Side-chain chemistry of a minibinder against a JAB domain-containing protein

How can a small helical protein cover a surface that changes character from one end to the other? This site, on a JAB domain-containing protein from Alphaproteobacteria, combines nonpolar strand residues, a helix that mixes greasy and charged side chains, and loops rich in polar groups. A binder has to shield the nonpolar patches from water while supplying partners for the polar atoms that it covers along the way.

Target sequence, which may be one domain of the protein: MMRYPIGCSGQDLVFTQDVVAHIERHRQLRFWQAEAGGSLFARFSDREVIIEVATGPRKTDCRTRFTYHPDRKAEQREIDEMHPKGLLFVGTWHSHPEPVPTPSTIDLHSLAESFLMSRHHLNAFVLAIIGQRQAPQGLQVVLGDGQNVIPLRPANTSGAAAISKLERDIV

Starting binder, 84 residues: MSEAADKFDNLRMGASGYESVRNIKAEMTPEERERVDELQAELERLRRRAMALPIGSPEYDRLDEEYNRVLAEMMEVAEEVRRR

All structures and mutational effects here come from computation, not from experiment.

The binder has three helices. Helix 1 lies by target S9, N148 and I150, and the long loop after it forms backbone hydrogen bonds with target M117, R119, H121 and N123. Helices 2 and 3 face the target helix that spans T105 to M117. The designs form a ranked series of variants, each compared with the parent sequence, meaning the best design up to that point.

Design 1. D6->S leaves the calculated ranking about where it was. Neither aspartate nor serine at this helix 1 position keeps a steady contact with the target, which probably explains why the negative charge can be removed with little consequence. The starting design remains the parent sequence.

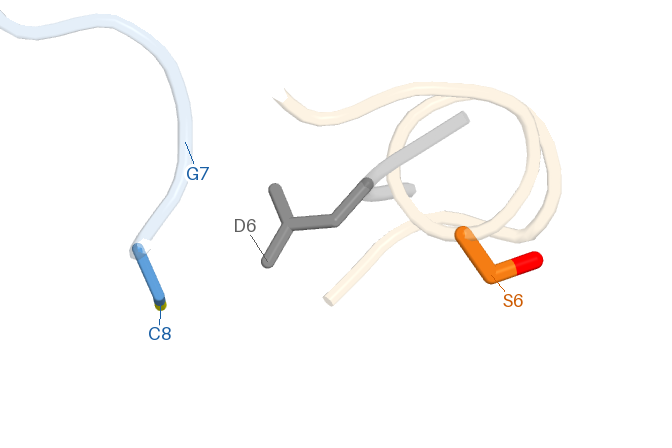
D6->S near target G7 and C8, with the old side chain in gray, the new one in orange and target residues in blue. Here and below, any dashes link polar atoms that lie close in one sampled model; the text counts only contacts that most of the models share.

Design 2. With S20->A + D61->Q, the calculation shows no real preference. Binder residue 20, in the long loop, rests against target H83 and hydrogen-bonds to it through the backbone. Alanine preserves both interactions, so the serine hydroxyl appears dispensable. Position 61 in helix 3 has no lasting target contact before or after. Neither mutation is kept.

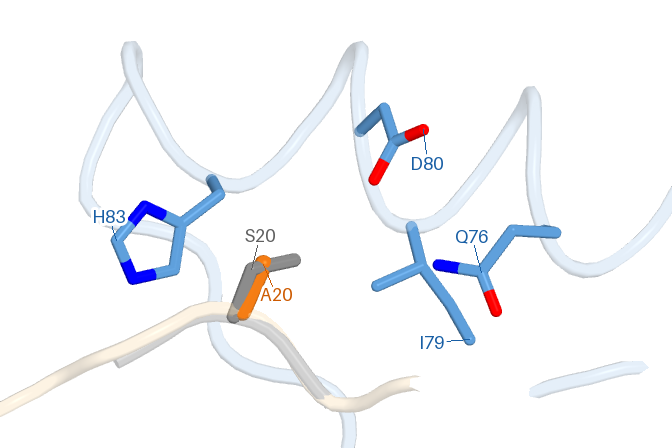
S20->A with target Q76, I79, D80 and H83.

Design 3. V21->Q + M74->R + A78->I is strongly disfavored by the calculation and is dropped. In the parent sequence, loop residue V21 nestles among target I79, F89 and H120. On helix 3, M74 lies against target E113 and M117, while A78 just grazes target L116 and M117. The mutant cannot be placed reliably on the target, so its contacts are unknown. A polar amide in the largely nonpolar valine site could be costly, as could new charge or bulk near target M117, but these effects cannot be separated.

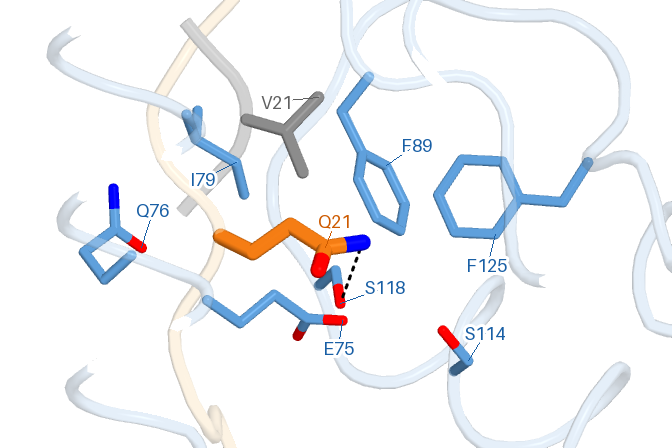
V21->Q with nearby target residues, including Q76, I79, F89 and F125.

Design 4. The calculation is indifferent to I24->L, and isoleucine stays. Both isomers lie against target M117, S118 and R119, and both preserve the main-chain hydrogen bond from the binder loop to target M117. Moving the branch point of the side chain seems to matter little when its size and nonpolar character are conserved.

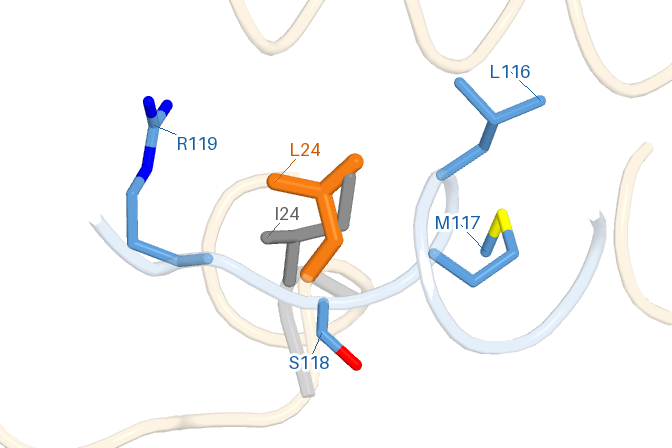
I24->L beside target L116, M117, S118 and R119.

Design 5. D9->V comes out about level with the parent sequence. The helix 1 aspartate hydrogen-bonds to the backbone of target C8 and S9, whereas valine only brushes S9. Neighboring contacts rearrange: binder L11 loses a hydrogen bond but reaches target I6, and binder R12 bonds to the backbone of target D46. Such alternatives may offset the losses. The mutation is not retained.

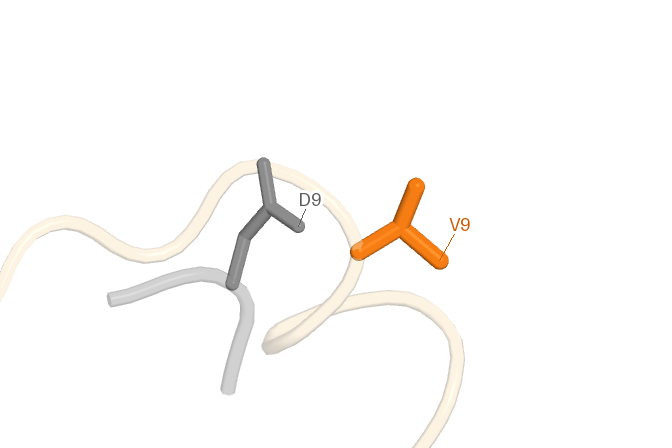
D9->V, with the old binder superimposed on the new pose and no target residue close enough to draw.

Design 6. N10->Y + S20->T + Y67->H is neither favored nor disfavored. Binder position 10 gives up a backbone hydrogen bond to target N123, and the new tyrosine hardly engages the surface. Threonine at 20 still touches target H83 but lacks the backbone bond to it. On helix 3, H67 stays against target H109 and adds a hydrogen bond. Gains and losses may cancel, or each may be small, and the parent sequence stands.

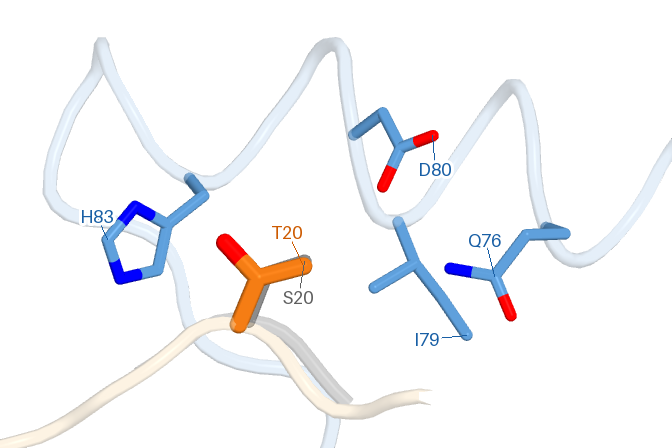
S20->T with target Q76, I79, D80 and H83.

Design 7. The calculation favors I55->E + M75->R. In the loop between helices 2 and 3, isoleucine has no steady target partner, while glutamate hydrogen-bonds to target T105. On helix 3, arginine keeps the contact that methionine made with target L116 and also bonds to the backbone of target G146. Arginine suits such a mixed surface because its hydrocarbon stem can lie on a leucine while its tip donates hydrogen bonds. Either mutation could account for the gain, and both enter the parent sequence.

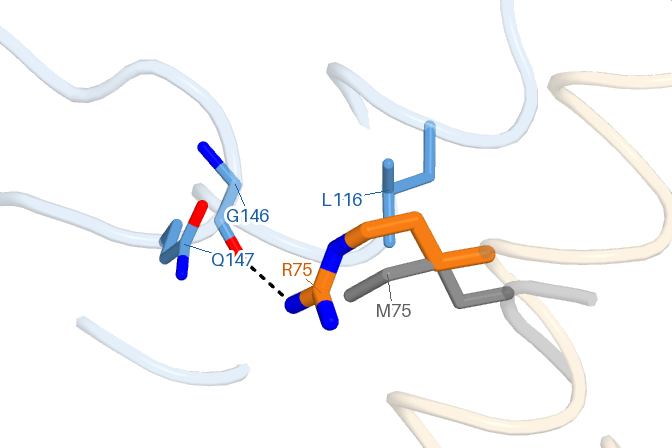
M75->R with target L116, G146 and Q147.

Design 8. D9->N + V21->L + L43->V is disfavored, and none of the three is kept. In the current parent sequence, D9 only skims target G7 to S9, V21 sits against target F89 and H120, and L43 in helix 2 meets target E113. No dependable model of the mutant complex emerges. As in design 3, a loss accompanies replacement of V21, which may mean that the site prefers a compact nonpolar residue. In both cases, however, the other mutations could be responsible.

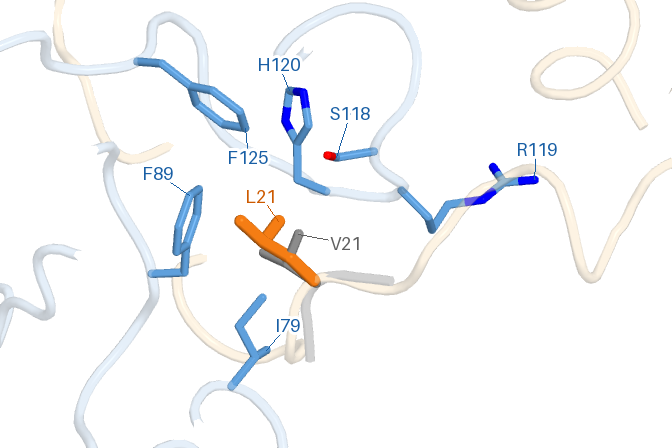
V21->L with nearby target residues, including I79, F89, H120 and F125.

Design 9. E27->D is favored by the calculation and carried forward. Glutamate forms a salt bridge with target R119 and also lies against it; aspartate, one methylene shorter, keeps just the salt bridge. No added contact explains the gain. One possibility is that the shorter side chain holds the same charge pair with less flexibility to give up.

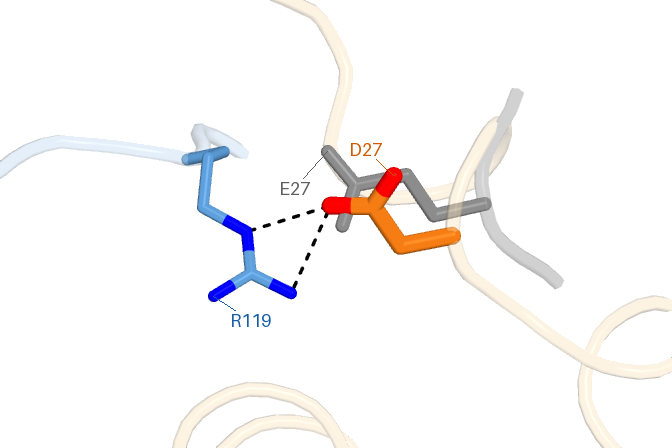
E27->D beside target R119.

Design 10. At the same position, D27->N is disfavored. Asparagine has nearly the shape of aspartate, and it touches and hydrogen-bonds to target R119, but a neutral amide cannot form the salt bridge. New salt bridges elsewhere, from binder E19 to target R119 and from binder R22 to target D80, do not rescue the design. Together, the three residues compared at position 27 suggest that both negative charge and short reach matter. Aspartate stays.

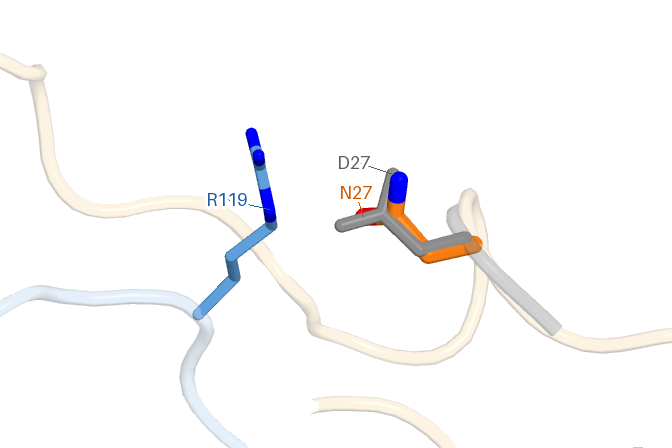
D27->N beside target R119.

Design 11. F8->L makes no appreciable difference to the calculation. In this parent sequence, the helix 1 phenylalanine rests on target I150; leucine keeps that contact and also meets target N148 and V149. An aliphatic group apparently serves as well as an aromatic ring here, and touching more residues is not in itself an advantage. The parent sequence is unchanged.

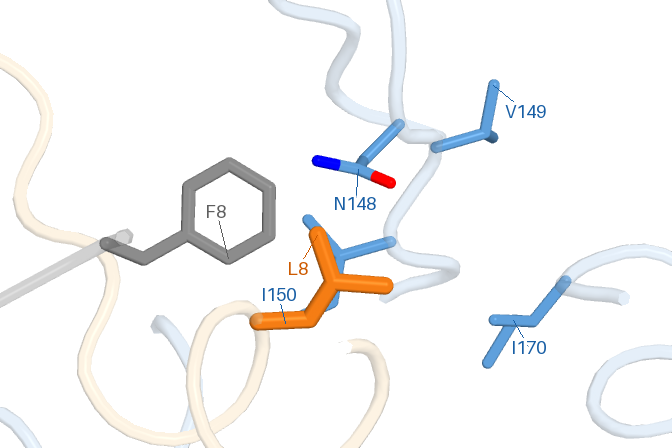
F8->L near target N148, V149 and I150, with the old binder superimposed on the new pose.

Design 12. For E55->Y, the calculated outcome is roughly a tie, so glutamate remains. Tyrosine loses the hydrogen bond to target T105 and finds no stable replacement. That bond therefore seems to contribute little, which points indirectly to M75->R as the more useful half of design 7.

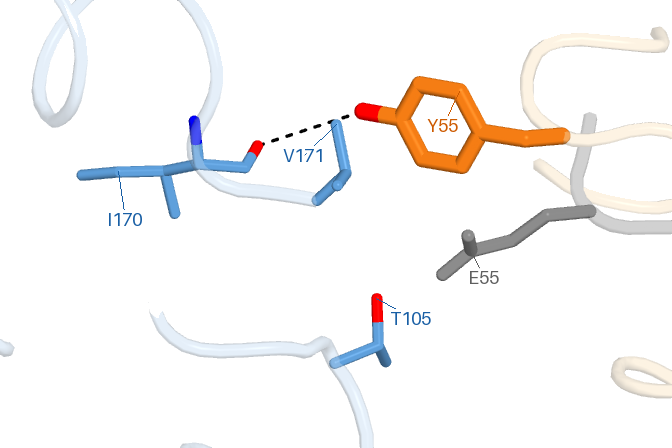
E55->Y with target T105, I170 and V171.

Design 13. The calculation favors A50->M, which joins the parent sequence. Alanine on helix 2 makes no steady contact with the target, but methionine extends to target H109. Its long, flexible side chain plausibly fills space beside the histidine ring without bringing a charge that needs a partner. The gain comes despite the loss of a hydrogen bond between binder Y60 and target T105.

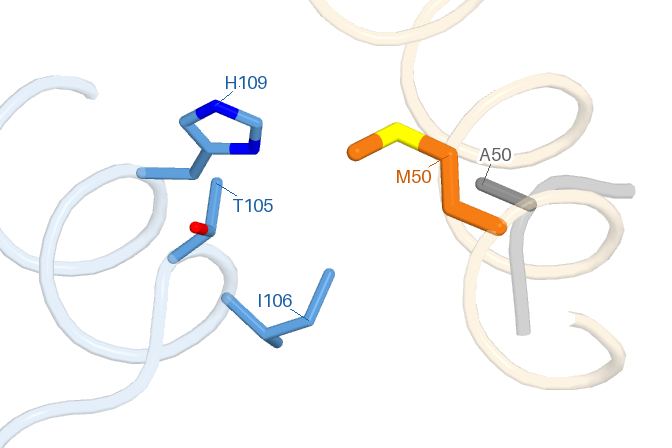
A50->M with target T105, I106 and H109.

Design 14. A4->Y + F8->L + Y67->F is favored over the parent sequence. Where alanine had no steady contact, Y4 on helix 1 lies against target N148 and hydrogen-bonds to it. Binder L8 keeps the contact with target I150 but not the one with N148. Binder F67 stays on target H109 and, lacking the hydroxyl, loses a hydrogen bond to target E113. Since F8->L alone was neutral in design 11, Y4 is a plausible source of the gain, although its effect is not isolated. All three mutations are carried forward.

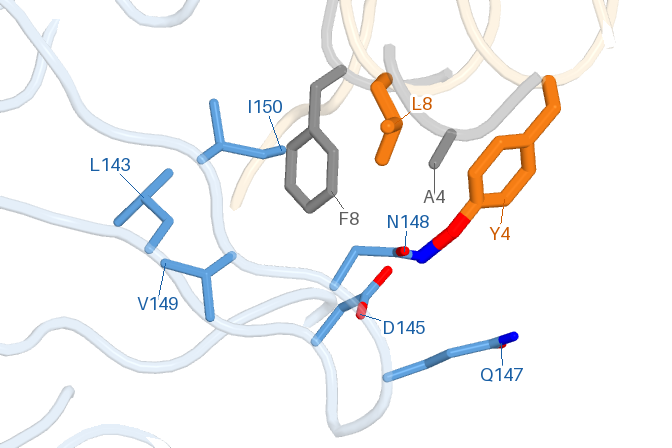
A4->Y + F8->L with target residues including L143, N148 and I150.

Design 15. N10->M has essentially no effect on the calculated ranking and is not adopted. The asparagine makes only glancing contact with target C8 and S9. Methionine gains a hydrogen bond to target N123 through its backbone, while binder M13 loses its own backbone bond to that residue. This looks like one main-chain interaction traded for another, with no evident role for the new side chain.

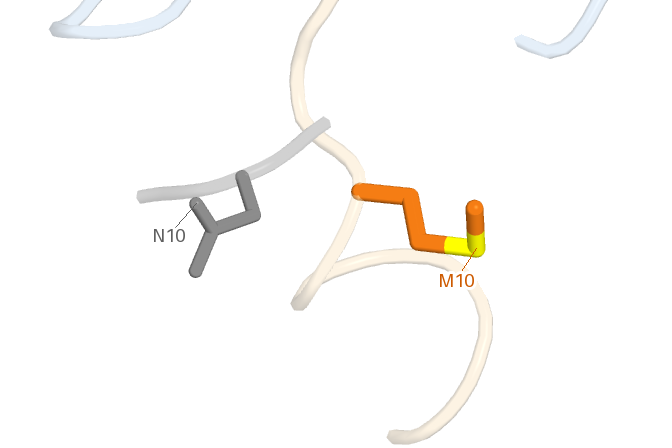
N10->M, with the old binder overlaid on the new pose and no target residue near enough to show.

Design 16. R75->L is heavily disfavored by the calculation. Leucine still touches target L116, but the contact with target Q147 and the hydrogen bond to the backbone of target G146 disappear. Methionine, the starting residue, likewise reached only L116 on the target. This single mutation supports the inference that the value of arginine lies in its reach and its polar tip, and R75 is retained.

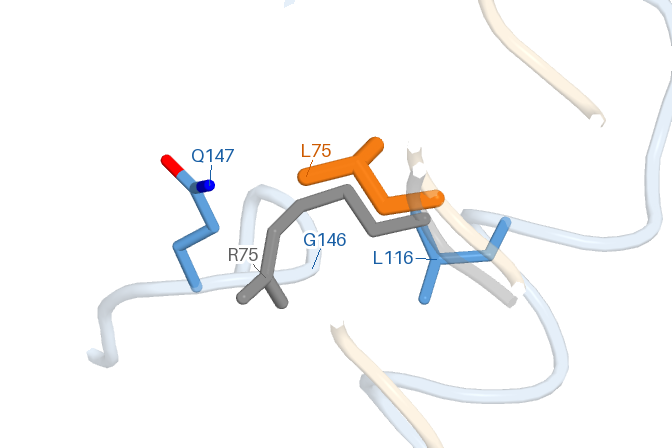
R75->L with target L116, G146 and Q147.

Design 17. The calculation disfavors E19->W + I24->L, and the pair is discarded. Tryptophan lies against target H121 as glutamate did, and leucine reproduces the contacts of isoleucine with target M117 to R119, so the local contacts do not explain the result. Because I24->L was neutral in an earlier parent sequence, suspicion falls on E19->W. Its bulk or the lost charge may unsettle the long loop, where binder L11, R12 and M13 each lose a target contact.

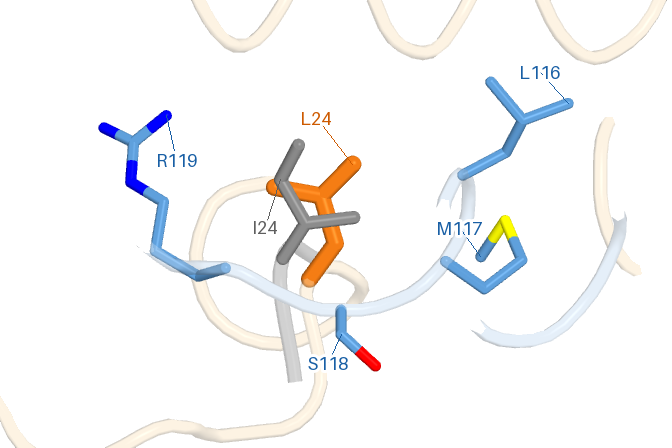
I24->L alongside target L116, M117, S118 and R119.

The best of the series is design 14, which the calculation strongly favors over the start and models with a confident interface. It carries A4->Y + F8->L + E27->D + A50->M + I55->E + Y67->F + M75->R.

Final sequence: MSEYADKLDNLRMGASGYESVRNIKADMTPEERERVDELQAELERLRRRMMALPEGSPEYDRLDEEFNRVLAEMREVAEEVRRR

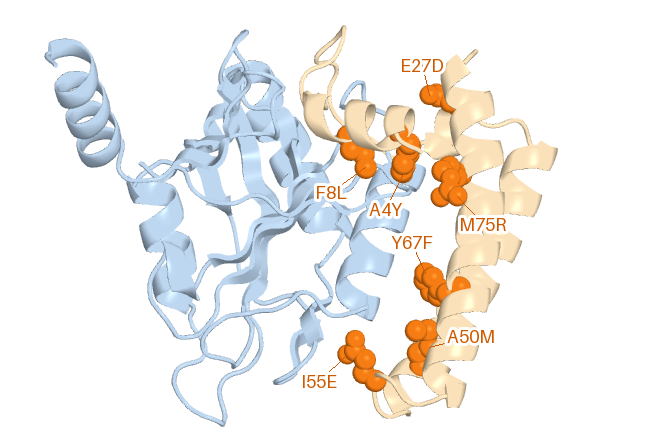
The whole final complex, with the target in pale blue, the binder in pale orange and the side chains that differ from the start as orange spheres.

What does this target want from a binder? The predictions most clearly favor three side chains: a short acid at position 27 to pair with target R119, methionine at 50 to reach target I106 and H109, and arginine at 75 to lie across target L116 and bond to the G146 backbone. With less certainty, they favor tyrosine at 4 against target N148 and valine at 21 against target F89.

In the preferred model, these contacts accompany backbone hydrogen bonds from the long binder loop and nonpolar contacts from binder L8 to target I150, M13 to the target strands, I24 to target M117 and F67 to target H109. The predictions tolerate conservative swaps at binder positions 8, 20, 24 and 67, as well as the changes at 6, 10 and 55. They argue against neutralizing position 27, against a purely nonpolar residue at 75 and, more tentatively, against enlarging 21 or placing a bulky aromatic ring at 19.